Interviewer: The target is a DUF7587 domain-containing protein.

Target sequence: MGGNPTLYGYVKDPNAIVDFYGLIVVYRTVNPIQESSVNTGTSIQPKDANANYSIQEYVENGKLNTQYISTTKEMDRAEFYAKSNKSTIIAINTDKIEPKKIIDISNGIDPQTGKPLQGKAFGYATKDAEVLIDGEIPKEAYTVVKKHH

Starting minibinder: NLSPAQQARKAMRTKMADMLIKMMAYHFQKADEYEAKGGKGGQRMARMHRRMIKMIARMFKMLPQ

This is the structural model for those sequences.
Amino acid sequence: MGGNPTLYGYVKDPNAIVDFYGLIVVYRTVNPIQESSVNTGTSIQPKDANANYSIQEYVENGKLNTQYISTTKEMDRAEFYAKSNKSTIIAINTDKIEPKKIIDISNGIDPQTGKPLQGKAFGYATKDAEVLIDGEIPKEAYTVVKKHH
Amino acid sequence: NLSPAQQARKAMRTKMADMLIKMMAYHFQKADEYEAKGGKGGQRMARMHRRMIKMIARMFKMLPQ
Repeated sequence: MGGNPTLYGYVKDPNAIVDFYGLIVVYRTVNPIQESSVNTGTSIQPKDANANYSIQEYVENGKLNTQYISTTKEMDRAEFYAKSNKSTIIAINTDKIEPKKIIDISNGIDPQTGKPLQGKAFGYATKDAEVLIDGEIPKEAYTVVKKHH
Repeated sequence: NLSPAQQARKAMRTKMADMLIKMMAYHFQKADEYEAKGGKGGQRMARMHRRMIKMIARMFKMLPQ
């Protein structure tokens, strides 16, 4: 255990904590296959790790079997999806994922082109405050924060 | 390559994020328990735990741009 019993004191002064930590945590409301991985403590796999879809293609049609796993910066968005589907929420510590695999599209800008996502994809990405993970999420990087029965 | 100071800062940030995530999970569990108990006291306790969740989530939103 890290032995830091004063964490609640840090939370009382969020400006002091923010200045100390530039933390990035994202959330995923898992599907049944991903929940099975979570329950067995294994990595969460994308639908097709070997796919090579563009960000634009995936965000326009999230049903495609791609190499991406969608997450959100906003706990409220994850909770919205979890209540609708009675699904588990995980928190993902992106410091434990290779930086090149983290693709922040929450501002609607495709980082591969430097330009806004076209069509409906812009709205989808910004509404969900979306961050893509390119490939698997290692078991060390995720933690269950909310279970639904 | 990260400098030794940068490596130490990242390691501390990673550990702190893990600890805060565990605290968030605890507060979710307690909020659900108090909501299930109900009553004015249960609702008050559940709201207090949800405020803690929101405070923790705000800390995570301060991401490097």

Designer: Every verdict on binding here is computed from predicted structures, with neither structures nor outcomes measured.

Interviewer: What happens when the binder takes Phe28 to Tyr and Phe60 to Tyr?

Designer: The pair is predicted to be deleterious. Tyr28 keeps the old ring's contacts with the target's Met75, Glu79, Val145 and Lys146 and adds a hydrogen bond to Glu79, while Tyr60 stays against target Val25. But the binder shifts, bringing its Ile53 onto Met75 and breaking its Arg50 salt bridge to Glu79. Neither swap can be blamed alone, and the start remains the working design.

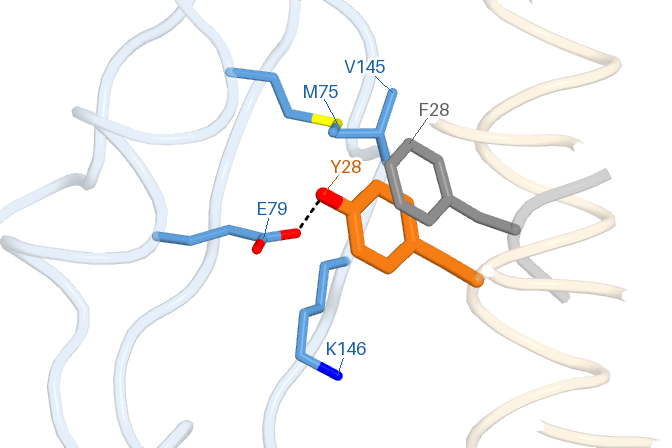
Phe28 to Tyr, with the old side chain gray, the new one orange, and target Met75, Glu79, Val145 and Lys146 blue. Here and below, any dashes link polar atoms that lie close in one sampled model; the discussion ignores those that don't recur across predictions.

Interviewer: How about Thr14 to Asn with Met19 to Phe, in the binder's first helix?

Designer: This mutant is predicted to be neutral and is not kept. Thr14 makes a backbone hydrogen bond to target Asn93 and rests against target Asp95 and Lys96. In a shifted pose, Asn14 still bonds to Asn93 and meets Asp95, so one small polar residue seems to cover for another. Position 19 has no lasting contact either way.

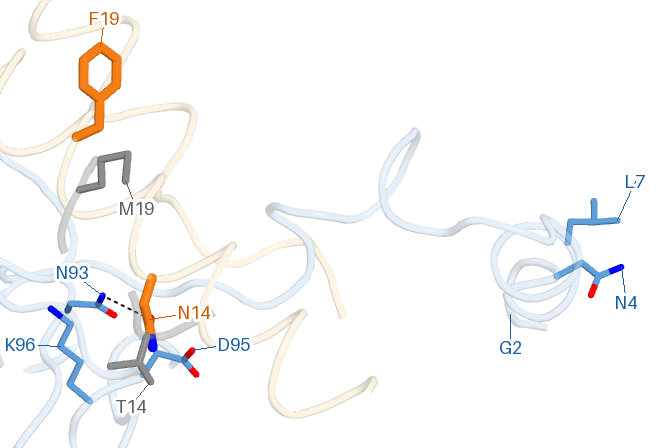
Thr14 to Asn and Met19 to Phe, with target residues including Asn93, Asp95 and Lys96.

Interviewer: And binder Met12 to Gln?

Designer: It is predicted to be harmless, with no gain to carry forward. The pose moves, but neither side chain at this first-helix position steadily engages the target, which may be why the added polarity matters little.

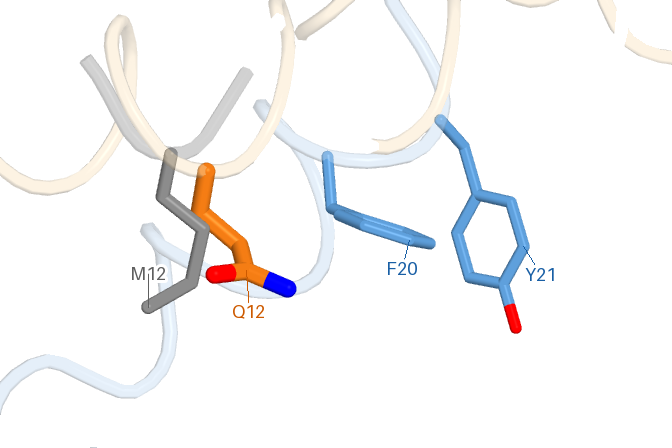
Met12 to Gln, with target Phe20 and Tyr21.

Interviewer: What does Met16 to Ile do, a turn along that helix?

Designer: It comes out level in the prediction. Methionine has no stable partner, and the branched isoleucine only grazes target Leu23 as the binder shifts, probably burying too little surface to matter. Met16 stays.

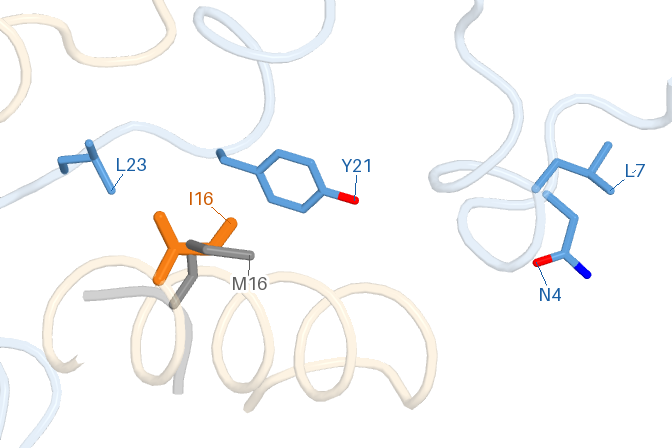
Met16 to Ile, with target Asn4, Leu7, Tyr21 and Leu23.

Interviewer: What about the binder's Met24 to Arg?

Designer: That is predicted to destabilize the complex severely. Met24 reaches from the first helix to a hydrophobic patch formed by the target's Tyr27, Met75 and Val145. The arginine mutant cannot be placed reliably, so its contacts are unknown. A likely explanation is the cost of pulling a charged group out of water and into nonpolar surroundings. The working design keeps methionine.

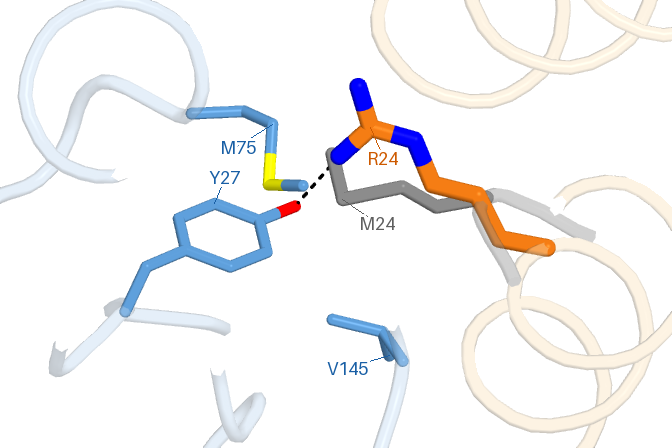
Met24 to Arg, with target Tyr27, Met75 and Val145.

Interviewer: In the binder's second helix, what comes of Ala57 to Glu with Phe60 to Leu?

Designer: The mutant is predicted to bind more tightly, and it becomes the working design. Ala57 hardly reaches the target's Tyr27 and Met75, whereas Glu57 lies against Met75 and hydrogen-bonds to its backbone, despite the nearby negative charge of target Glu74. Leu60 preserves the hydrophobic contact with target Val25. The pose also changes, and binder Lys54 gains a salt bridge to target Asp76. These polar links may explain the gain, though the swaps' shares cannot be separated.

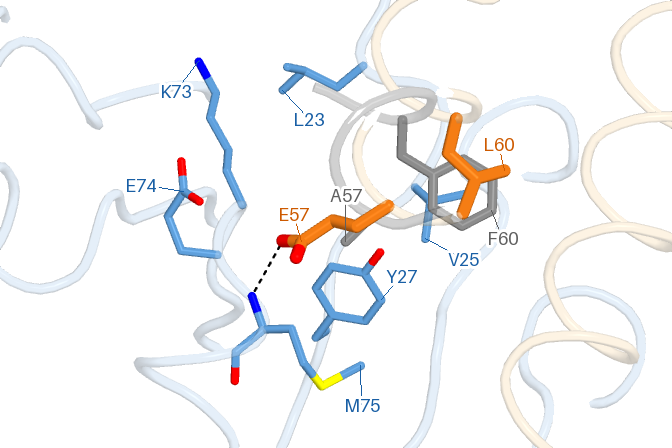
Ala57 to Glu and Phe60 to Leu, with target residues including Val25, Tyr27, Glu74 and Met75.

Interviewer: From there, how do Lys10 to Thr and Arg13 to Trp fare in the first helix?

Designer: They come out behind in the prediction and are dropped. Lys10 leans on target Asp95, while Arg13 forms a salt bridge with it and touches target Ile24. Thr10 only skims Asp95, Trp13 just brushes target Leu23, and binder Thr14 loses its backbone hydrogen bond to target Asn93. Removing positive charge beside an aspartate is a plausible cause.

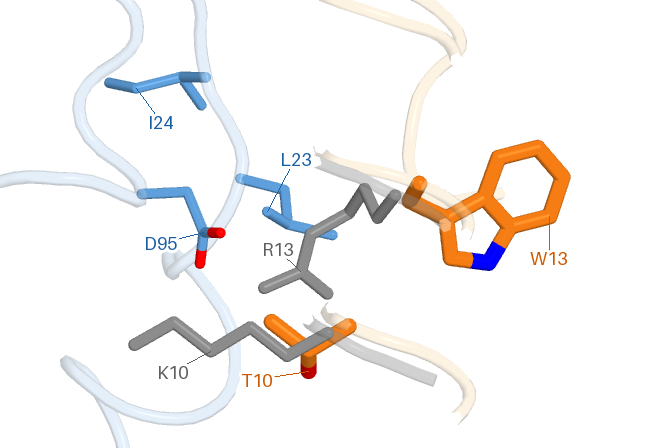
Arg13 to Trp and Lys10 to Thr, with target Leu23, Ile24 and Asp95.

Interviewer: And Lys61 to His, in the binder's second helix?

Designer: It is predicted to be harmful. Lysine forms a salt bridge with target Glu74, but histidine, shorter and mostly uncharged, makes only glancing contact with the target's Tyr21, Gly22 and Lys73. Binder Ala17 now meets target Ile24, and binder Glu57 no longer sits close to Glu74, yet these changes apparently do not repay the lost bridge. Lys61 stays.

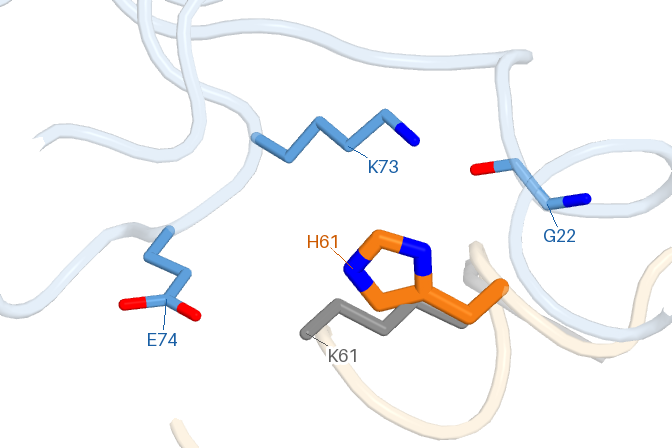
Lys61 to His, with target Gly22, Lys73 and Glu74.

Interviewer: What does binder Phe28 to Glu give?

Designer: This mutant is predicted to bind more weakly. Glu28 still touches the target's Val145 and Lys146 and even forms a salt bridge with the lysine. However, it gives up the ring's contact with target Met75 and puts a negative charge near target Glu79. The patch seems to suit a broad nonpolar face better, and Phe28 remains.

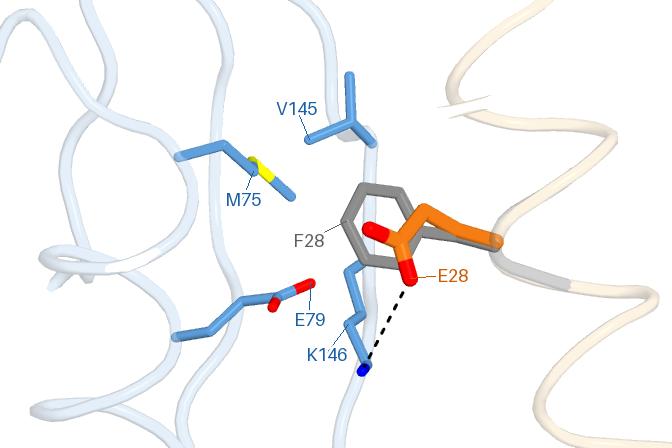
Phe28 to Glu, with the old binder laid onto the new pose beside target Met75, Glu79, Val145 and Lys146.

Interviewer: How about Ala25 to Trp, in the binder's first helix?

Designer: The swap is predicted to be deleterious, so alanine stays. Ala25 sits against target Val145, and tryptophan keeps that contact while reaching target Val144. The contacts alone do not explain the loss, although a bulky ring may be awkward where the helix lies so close.

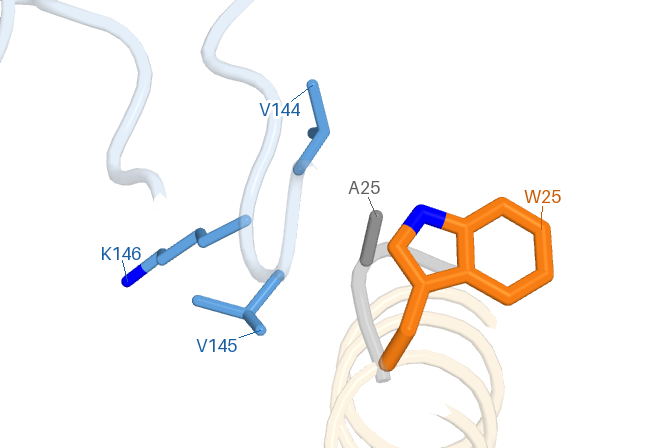
Ala25 to Trp, with target Val144, Val145 and Lys146.

Interviewer: And Pro64 to Gly, at the end of the binder's second helix?

Designer: That is predicted to be beneficial, and Gly64 joins Glu57 and Leu60 in the working design. Proline has no consistent target contact, and glycine only brushes the target's Gly22 and Leu23. Such light contact explains little. Perhaps removing proline's rigid ring lets the helix end settle more easily beside that loop.

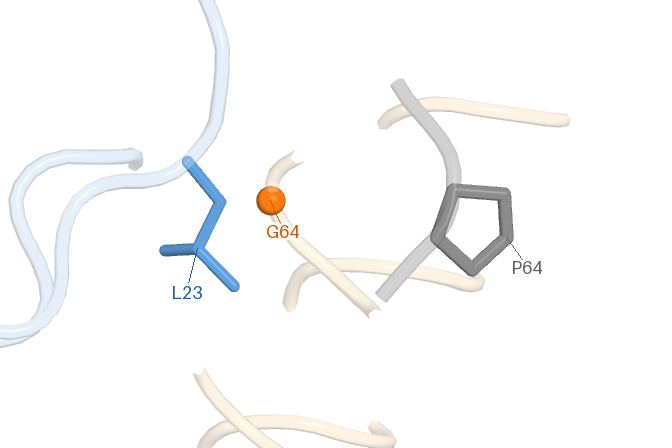
Pro64 to Gly, with the old binder laid onto the new pose beside target Leu23.

Interviewer: What happens with the binder's Arg13 to Lys?

Designer: It is predicted to destabilize the complex and is set aside. In the working design, Arg13 rests on target Leu23 and forms a salt bridge with target Asp95. Lysine holds neither contact. Since both are positive, arginine's longer reach and broad, hydrogen-bonding tip probably matter beyond charge alone.

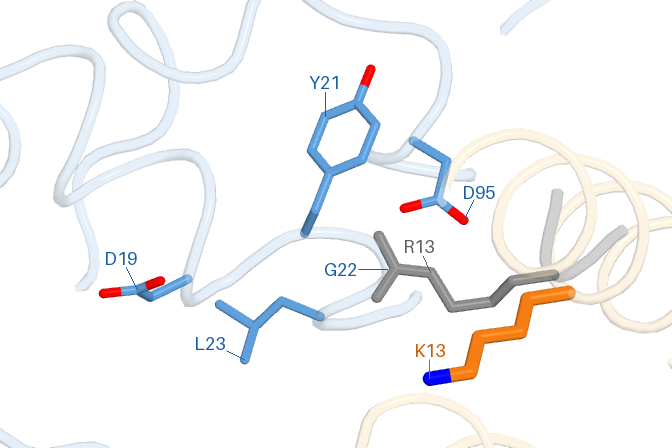
Arg13 to Lys, with target residues including Leu23 and Asp95.

Interviewer: What if the binder takes Arg13 to Leu together with Lys54 to Gln?

Designer: The mutant comes out behind in the prediction. Leu13 loses the bridge to target Asp95 and scarcely meets target Leu23, while Gln54 loses the bridge to target Asp76. Elsewhere, binder Leu2 meets target Tyr21, binder Lys10 pairs with Asp95, and binder Gly64 bonds backbone to backbone with Leu23. These gains seem insufficient, though the loss cannot be divided between the swaps. Neither is kept.

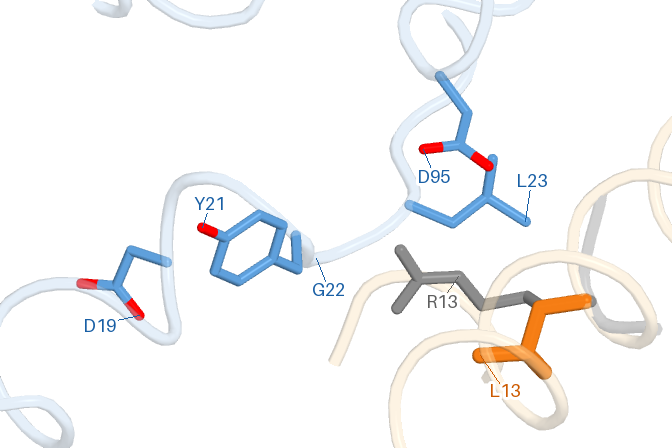
Arg13 to Leu, with target residues including Tyr21, Leu23 and Asp95.

Interviewer: How does Ile21 to Gln do, in the binder's first helix?

Designer: It is predicted to be harmful. Ile21 nestles among the target's Val25, Ala91 and Thr143. Glutamine keeps Ala91 and Thr143 and hydrogen-bonds to the latter, but it leaves Val25, and binder Thr14 loses its backbone bond to target Asn93. The new hydrogen bond looks like a poor trade for hydrophobic fit, and Ile21 stays.

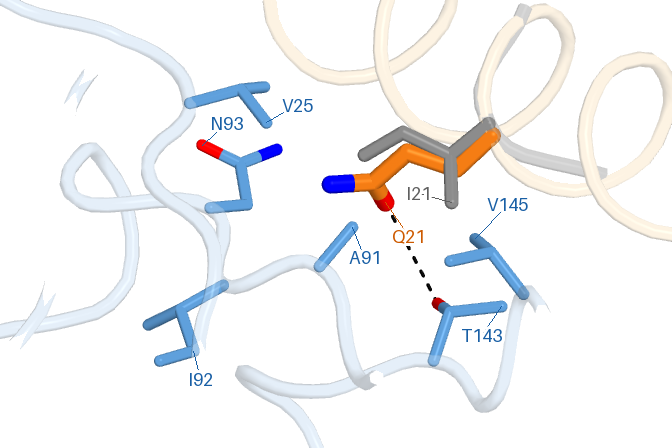
Ile21 to Gln, with target residues including Val25, Ala91, Asn93 and Thr143.

Interviewer: And binder Arg13 to Val?

Designer: The valine mutant is predicted to bind more weakly, so arginine remains. Valine preserves contact with target Leu23 but cannot form the salt bridge to target Asp95. That suggests nonpolar contact alone is not enough here, in line with the other replacements at this position, which all lose the bridge.

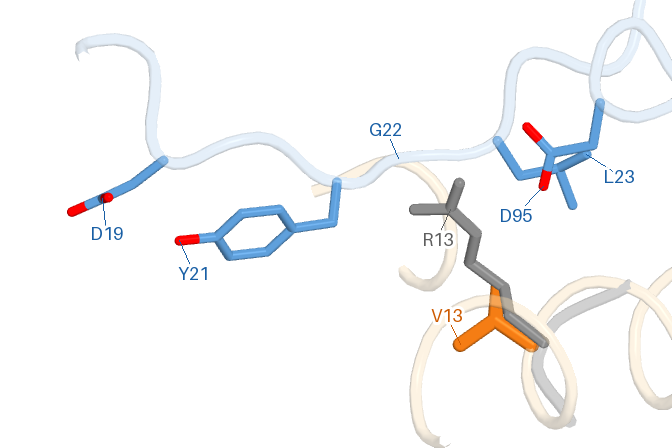
Arg13 to Val, with target residues including Leu23 and Asp95.

Interviewer: What about binder Lys10 to Arg?

Designer: This swap is predicted to be neutral. Where lysine simply rests against target Asp95, arginine adds a salt bridge and a hydrogen bond to its backbone. The contacts do not show why that brings no gain, though binder Arg13 already pairs with the same aspartate in the working design. Lys10 stays.

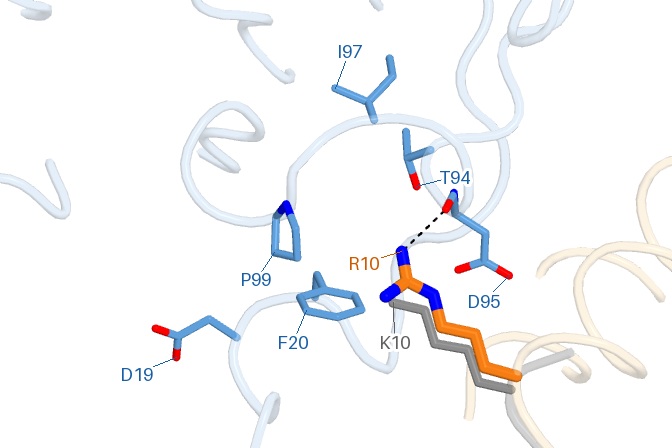
Lys10 to Arg, with target residues including Thr94, Asp95 and Ile97.

Interviewer: And Lys10 to Glu with Lys61 to Leu in the binder?

Designer: Together they are predicted to be strongly deleterious and are dropped. Glu10 is left with faint contact to target Asp95, whose charge it now shares. Leu61 lies against target Gly22 and loses the bridge to target Glu74, although binder Glu57 is no longer close to that acid. Losing positive charge at both acidic sites may account for the large drop, but neither swap is isolated.

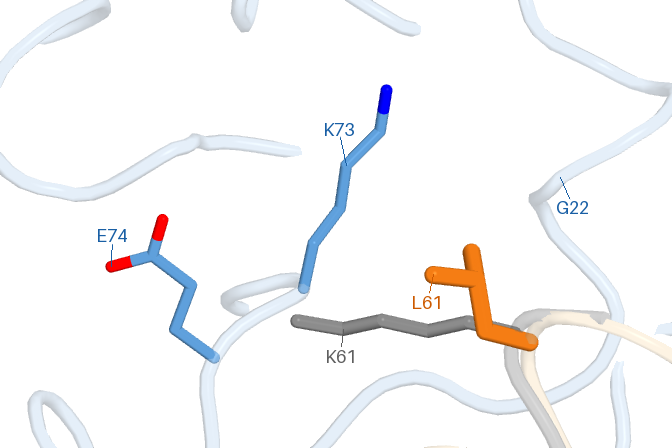
Lys61 to Leu, with target Gly22, Lys73 and Glu74.

Interviewer: Which design is best overall?

Designer: The one carrying Ala57 to Glu, Phe60 to Leu and Pro64 to Gly. It comes out far ahead of the start in the prediction, with a confidently modelled interface.

Final sequence: NLSPAQQARKAMRTKMADMLIKMMAYHFQKADEYEAKGGKGGQRMARMHRRMIKMIERMLKMLGQ

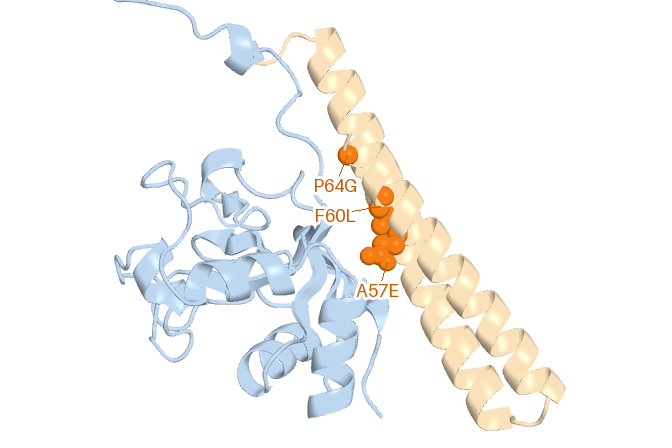
The whole final complex, with the target pale blue, the binder pale orange and the side chains that differ from the start as orange spheres.

Interviewer: What does this target want from a binder?

Designer: The predictions favor a nonpolar face on the first helix: Ile21 against target Val25 and Ala91, Met24 against target Tyr27, Met75 and Val145, a small Ala25 over Val145, and Phe28 spanning Met75 and Val145.

Around that face, they favor positive side chains that reach the target's acids, particularly binder Arg13 to Asp95 and binder Lys61 to Glu74. Binder Lys54 pairs with target Asp76, Asp18 with target Lys96, and Asp32 with target Lys146, though no mutant isolates those links. A small polar residue at binder position 14 suits target Asn93. On the second helix, the preference is for Glu57 bonding to the backbone of target Met75, combined with Leu60 on target Val25, and for glycine over proline at 64.

The binder tolerates the swaps tried at 12, 16 and 19. The predictions argue against charged or polar replacements on the nonpolar face, bulk at 25, and giving up Arg13 or Lys61, even when the mutant gains new contacts in return.